# Designing a nanobody against a 4Fe-4S dicluster protein

The target was a 4Fe-4S dicluster domain-containing protein from the Asgard group.

Target sequence: MDIKIKEEYCKGCEYCIEVCPQEIFQKSKRYNEKGYNVPELNNSKSCTGCKKCELICPEMAITISKEEENKKK

Starting nanobody, numbered sequentially along the chain: QVQLVESGGGLVQVGGSLRLSCVVSGSVEDLDLMGWYRQAPGKRREMVADIFRSGRTFYAGSVKGRFTISRDNAKKTSYLQMNNVKPEDTGVYYCRLVDYEAYWGQGTQVTVSS

Backbone model:
Amino acid sequence: MDIKIKEEYCKGCEYCIEVCPQEIFQKSKRYNEKGYNVPELNNSKSCTGCKKCELICPEMAITISKEEENKKK
Amino acid sequence: QVQLVESGGGLVQVGGSLRLSCVVSGSVEDLDLMGWYRQAPGKRREMVADIFRSGRTFYAGSVKGRFTISRDNAKKTSYLQMNNVKPEDTGVYYCRLVDYEAYWGQGTQVTVSS
């Protein structure tokens, strides 16, 4: 699964961290240009593609796609 | 089919209290997020409070310390306790449920009178 985070849209609400059943997202030490703490991917976890994070993000900052089909969508 | 039905709206005096309820009916596997939004005339719908299945809560700054969200998972119900209400709290209050899809109720009117 290809997981994209548009960090410039993020406002640090942490909803993606809370909702992900596979714990793909975790707090990072990075801040975007507006000063919000952004999430990072936990490389030890595997995304199942449920898209709950995409649905829950109030800023629409997260996109889940299959790598091979990314160009078509 | 999933339905969300709000209740408890009505008239309330400035400084008073009101409790809203939202009951979820239909087949819903996960109740990941239950929340309340509101819309005043001529304004955009805004988040008021959210509660996750874990019990973690989030509030808009304008209601923090005055409103409390809670949920009863056995009854598939969320509650919004509104205390110390202000005229700017007037609007239509919508229940929201997020699972694999997002669902909205039809809304309940809250009017704060002086």
């Amino acid at each position: 699964m290809d997981i994209k985070i548009k960090e410039e849209y993020c406002k640090g609400c942490e909803y993606c961290i809370e909702v992900c059943p596979q714990e793909i997202f975790q707090k990072s030490k990075r801040y975007n240009e507006k000063g919000y703490n952004v999430p990072e991917l936990n490389n030890s976890k595997s995304c199942t593609g449920c898209k709950k994070c995409e649905l829950i993000c109030p800023e629409m900052a997260i996109t889940i796609s299959k790598e091979e089909e990314n160009k078509k969508k | 089919q999933v339905q969300l039905v709000e209740s408890g709206g009505g008239l309330v005096q400035v400084g008073g209290s009101l409790r809203l309820s939202c009951v979820v009916s239909g087949s819903v596997e996960d109740l990941d997020l239950m929340g309340w939004y509101r819309q005043a005339p001529g304004k955009r719908r805004e988040m008021v409070a959210d509660i996750f299945r874990s019990g973690r809560t989030f509030y808009a700054g304008s209601v923090k310390g005055r409103f409390t969200i809670s949920r009863d998972n056995a009854k598939k119900t969320s509650y919004l306790q509104m205390n110390n209400v202000k005229p700017e709290d007037t609007g239509v209050y919508y229940c929201r449920l997020v699972d694999y899809e997002a669902y909205w109720g039809q809304g309940t009117q809250v009017t704060v009178s002086s």

All structures and binding effects described here come from prediction, not experiment.

## The CDR3 edge and the CDR2 loop

The first round tried A102I in the binder's CDR3, and predicted affinity was essentially unchanged. Alanine had only grazed target L55, whereas isoleucine packed against it. That hydrophobic contact was apparently not enough by itself, and the parent sequence stayed.

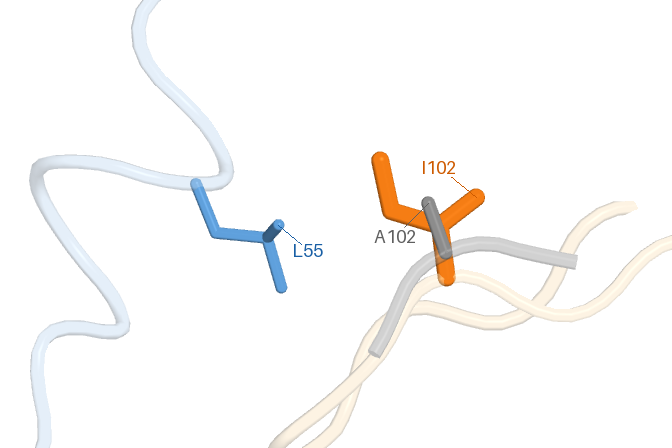
A102I beside target L55, with the old side chain in gray, the new one in orange and target residues in blue. Here and below, any dashes link polar atoms that lie close in one sampled model; the description keeps to bonds found in a majority of the models.

With S54R+A102I, the target was predicted to be held more tightly, and this became the parent sequence. In CDR2, position 54 traded a hydrogen bond to target E18 for glancing contacts with target I17, E18, C20, P21 and E23. I102 again packed on target L55, while binder L33 and R56 gained packing on target Y15 and E14, respectively. Since A102I alone had been neutral, the arginine probably made the difference, alone or with the isoleucine, by bringing positive charge to an acidic patch.

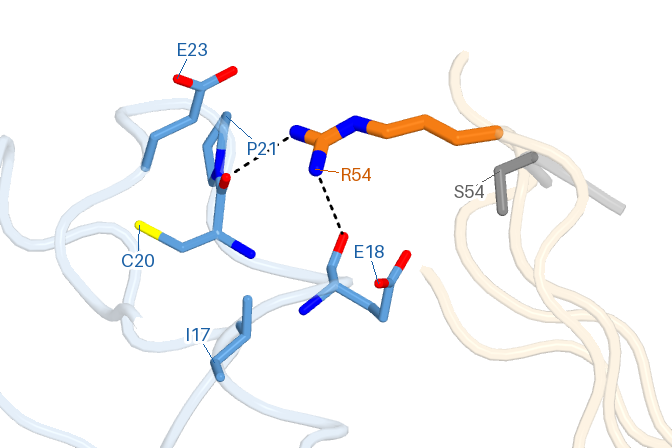
S54R with target I17, E18, C20, P21 and E23.

Next came F52Y, also in CDR2, and the verdict was a large predicted loss. The phenylalanine had rested on Y15, E18 and V19 of a target helix. Tyrosine adds only a hydroxyl, perhaps awkward to bury there, but the variant could not be placed reliably enough to tell.

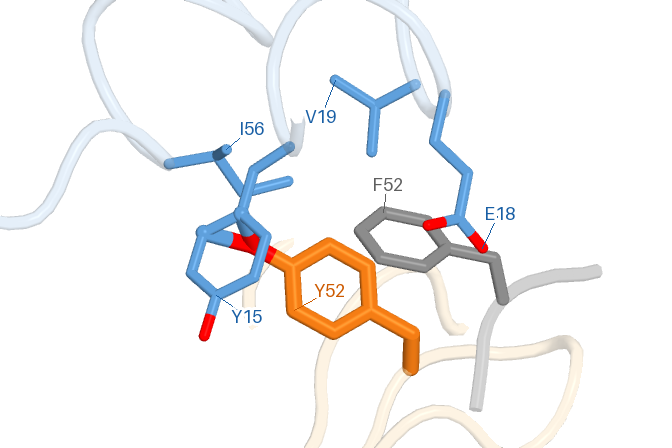
F52Y with target Y15, E18, V19 and I56.

The F52S mutation left predicted affinity about where it was and was not kept. Serine gave up the ring's contacts with target Y15 and V19, and binder V98 lost target L55. However, serine still packed on target E18 and now hydrogen-bonded to it, which may have offset those losses.

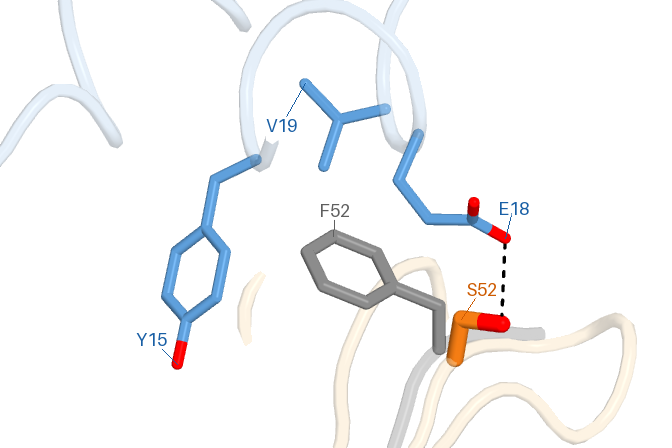
F52S with target Y15, E18 and V19.

With F58A in CDR2, the modelled grip was weaker. F58 had packed on target Y15 and E18, and a methyl group presumably could not replace that surface. No dependable binding mode emerged.

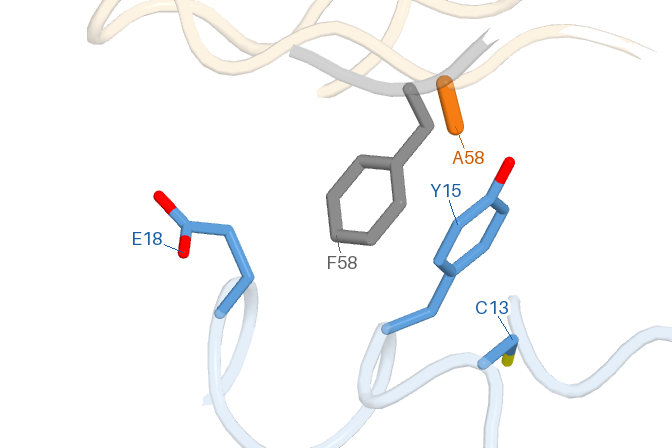
F58A with target C13, Y15 and E18.

R54L followed, and the prediction was a loss. Arginine had touched the target only lightly, yet with leucine the position of the binder became uncertain. This was consistent with charge mattering more than hydrophobic bulk near target E18 and E23.

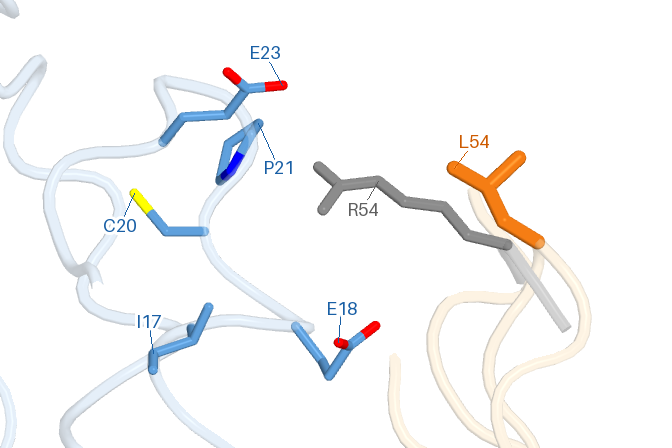
R54L, laid onto the earlier design's pose, with target I17, E18, C20, P21 and E23.

The F52L mutation lowered predicted affinity and gave no trustworthy model of the complex. Leucine is hydrophobic, but it may have offered neither the flat ring that fitted target Y15, E18 and V19 nor serine's compensating hydrogen bond.

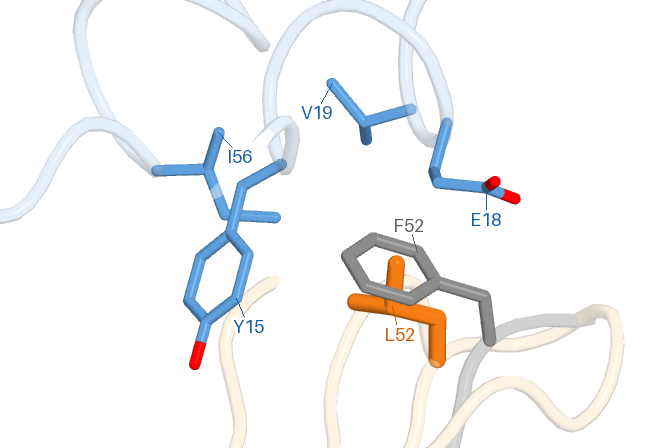
F52L with target Y15, E18, V19 and I56.

## CDR1 and CDR2 around target Y15 and I56

With L33T in CDR1, the target was predicted to be held about as tightly as before, so the parent sequence stood. Leucine had packed on target Y15 and I56, and threonine kept only I56. Binder F52 now reached I56 as well, while binder R56 lost its packing on target E14. Leucine's contact with Y15 therefore seemed dispensable.

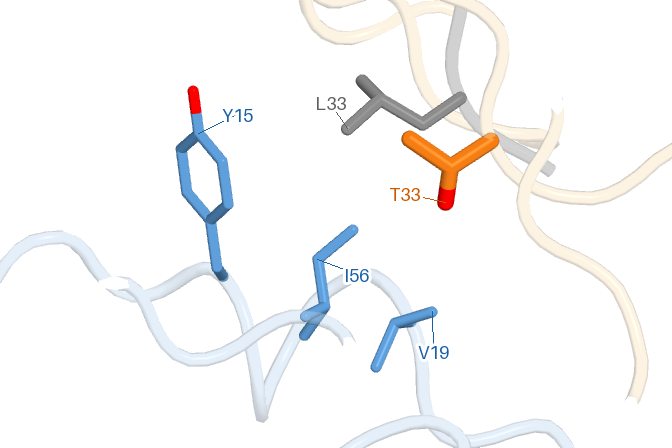
L33T with target Y15, V19 and I56.

For F52P, the computed verdict was a large loss, with no reliable placement on the target. Proline removed the ring that had covered target Y15, E18 and V19 and could not hydrogen-bond as serine had. It may also have distorted the CDR2 backbone.

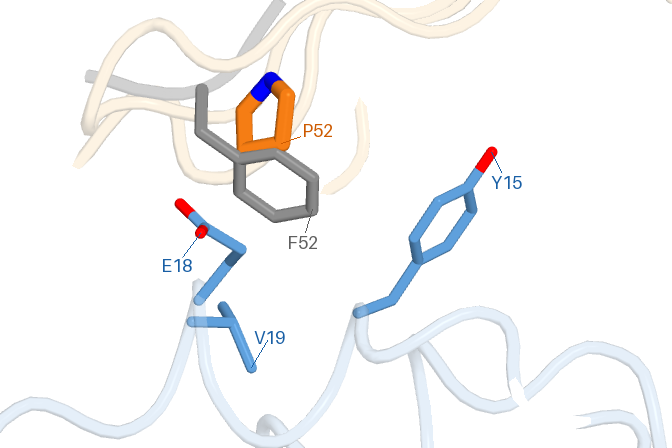
F52P with target Y15, E18 and V19.

The L33A mutation greatly increased predicted affinity and was carried forward. Alanine lost target Y15 and only brushed target I56, which binder F52 now packed against. Binder R56 lost packing on target E14, and binder V98 on target L55. A smaller residue may have relieved crowding, with the branched threonine not small enough to help. Still, F52 had gained the same contact with threonine, so the contacts alone did not explain the gain.

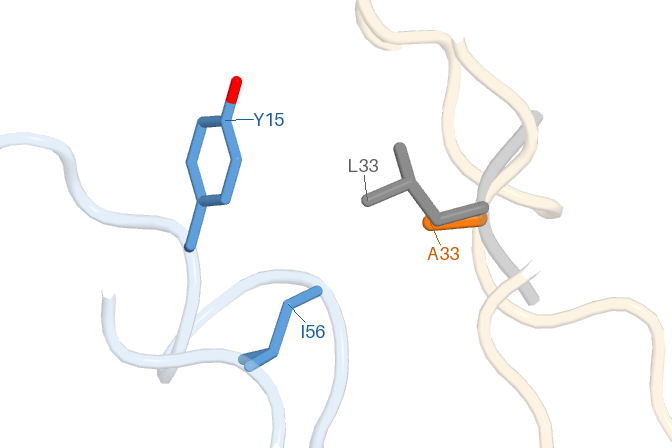
L33A with target Y15 and I56.

## CDR3 and CDR2 along the target helices

With V98W in CDR3, the target was expected to be held more weakly. Valine had packed on target I56 alone, while tryptophan spread across target V19, K52, L55 and I56. Meanwhile binder I102 lost L55, suggesting that the bulky indole won its contacts at the expense of the surrounding fit.

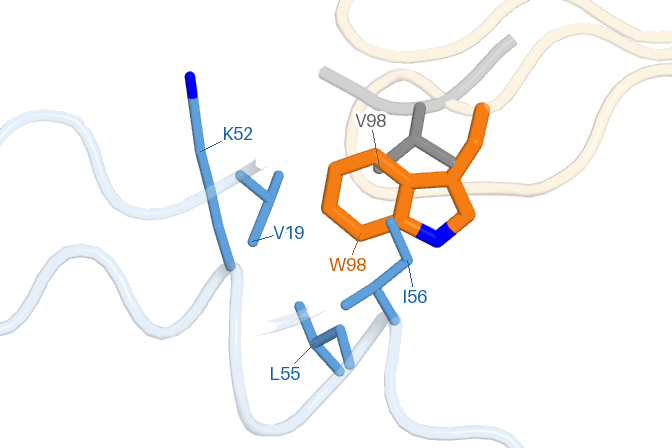
V98W with target V19, K52, L55 and I56.

Then came R56F in CDR2, a large loss in predicted binding. Arginine had formed salt bridges with target E14 and E18, and phenylalanine merely packed on target Y15 and E18. Binder F52 also lost target V19, and binder F58 lost E18. Although binder R54 picked up a salt bridge to E18, this acidic surface seemed to need a positive charge at position 56 itself.

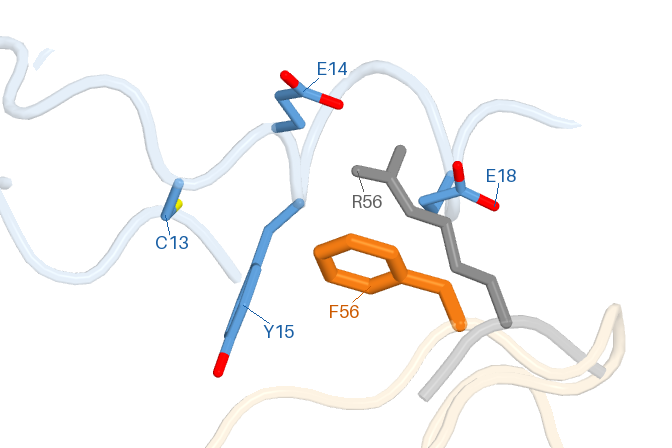
R56F with target C13, E14, Y15 and E18.

The Y100P mutation in CDR3 reduced predicted affinity. Proline packed on target K52, as tyrosine had, but binder I102 lost target L55. Proline's rigid backbone may have reshaped the loop, and its small ring offers less surface to a lysine side chain.

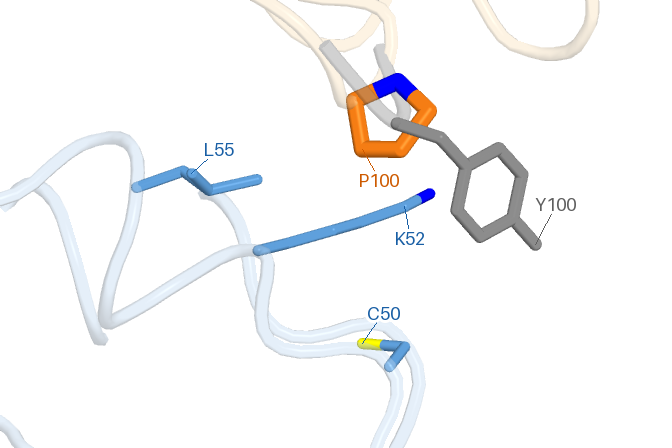
Y100P with target C50, K52 and L55.

With F58L, the computed hold on the target was much weaker, and the binding mode was uncertain. As with alanine, the likely problem was losing the aromatic ring against target Y15 and E18. Why leucine fared worse than alanine had remained unexplained.

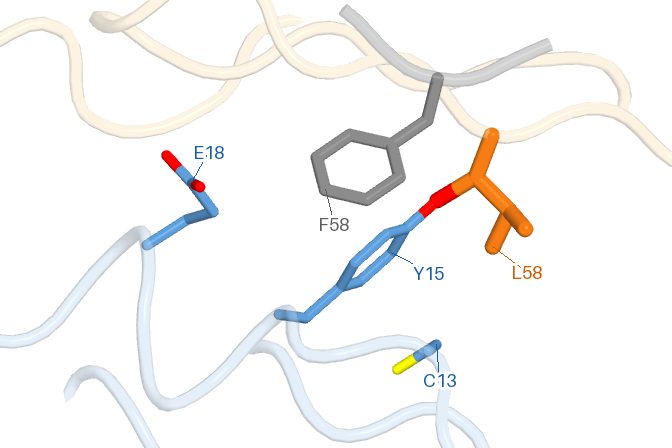
F58L with target C13, Y15 and E18.

The next round combined D50N+F58Y in CDR2, and the verdict was a large predicted loss. N50 kept aspartate's hydrogen bond and packing with target Y15, and Y58 added target E14 to its contacts with Y15 and E18. These contacts did not account for the drop. The lost charge or the added hydroxyl could have been responsible, but neither mutation was tried alone.

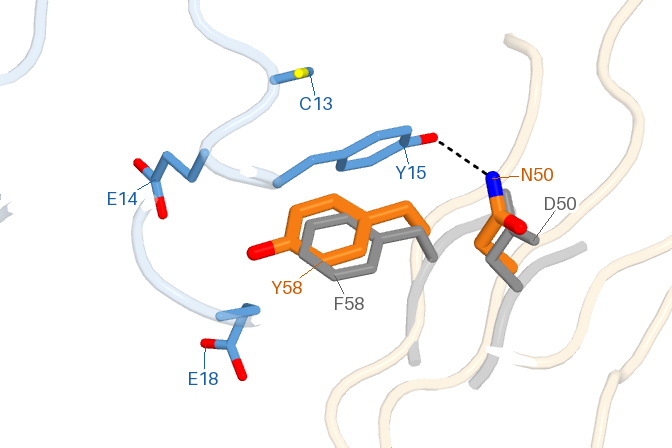
D50N+F58Y with target C13, E14, Y15 and E18.

## CDR1 and the rim of the interface

The E29Y mutation in CDR1 raised predicted affinity and joined the parent sequence. Neither residue made a lasting contact with the target, although binder V98 regained its packing on target L55. The effect was presumably indirect, perhaps through loop shape or the removal of a negative charge.

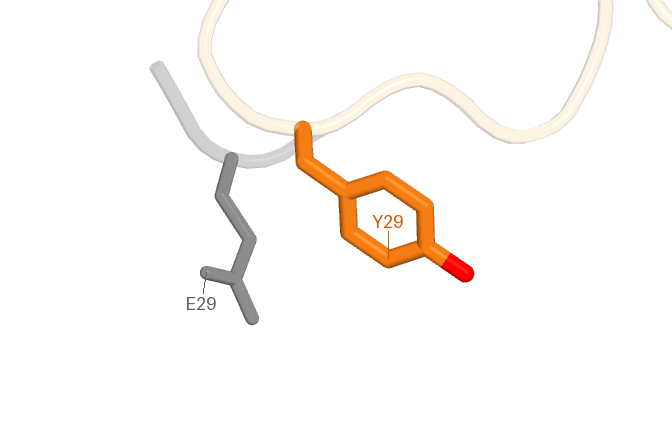
E29Y, with no target residue close enough to be drawn.

With A33L+E101I, the target was predicted to be held far more weakly. Leucine restored packing on target Y15 and I56, while position 101 in CDR3 only skimmed target L55 with either side chain. Given the earlier gain from L33A, leucine's return was the likelier cause, though a contribution from E101I could not be excluded.

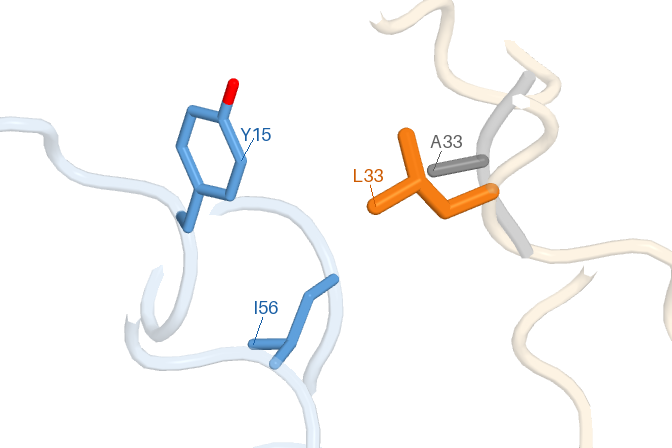
A33L with target Y15 and I56.

## The interface as a whole

The best design carried E29Y+L33A+S54R+A102I. It was predicted to bind far better than the starting nanobody, with a confidently modelled interface.

Final sequence: QVQLVESGGGLVQVGGSLRLSCVVSGSVYDLDAMGWYRQAPGKRREMVADIFRRGRTFYAGSVKGRFTISRDNAKKTSYLQMNNVKPEDTGVYYCRLVDYEIYWGQGTQVTVSS

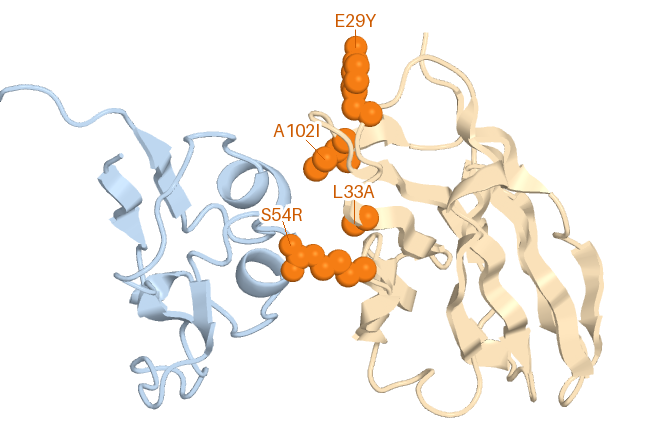
The final complex, with the target in pale blue, the binder in pale orange and the side chains that differ from the start as orange spheres.

The predictions favored positive charge facing the target's acidic patch. In the final model, binder R56 formed salt bridges with target E14 and E18, and binder R54 with target E23. Hydrophobic replacements fared poorly at both positions.

Around target Y15, the predictions favored phenylalanine at binder positions 52 and 58, with serine the only tolerated substitute tried at 52. Binder D50 hydrogen-bonded to Y15 and was best left alone on this limited evidence. Position 33 did best with alanine, even though leucine touched more of the target.

Target L55 and I56 were met by moderately sized hydrophobic side chains, with binder V98 on both and I102 on L55. Target K52 packed against binder Y100 and formed salt bridges with binder D30 and D32, neither of which was varied. Binder R53, also untested, lay near that lysine's like charge. Away from direct contact, tyrosine was preferred to glutamate at position 29.

The predictions argued against bulk at binder positions 33 and 98, proline at 52 or 100, tyrosine or leucine at 52, aliphatic residues at 58, and the D50N+F58Y pair. On this surface, suitable charge and size appeared to matter more than added contacts.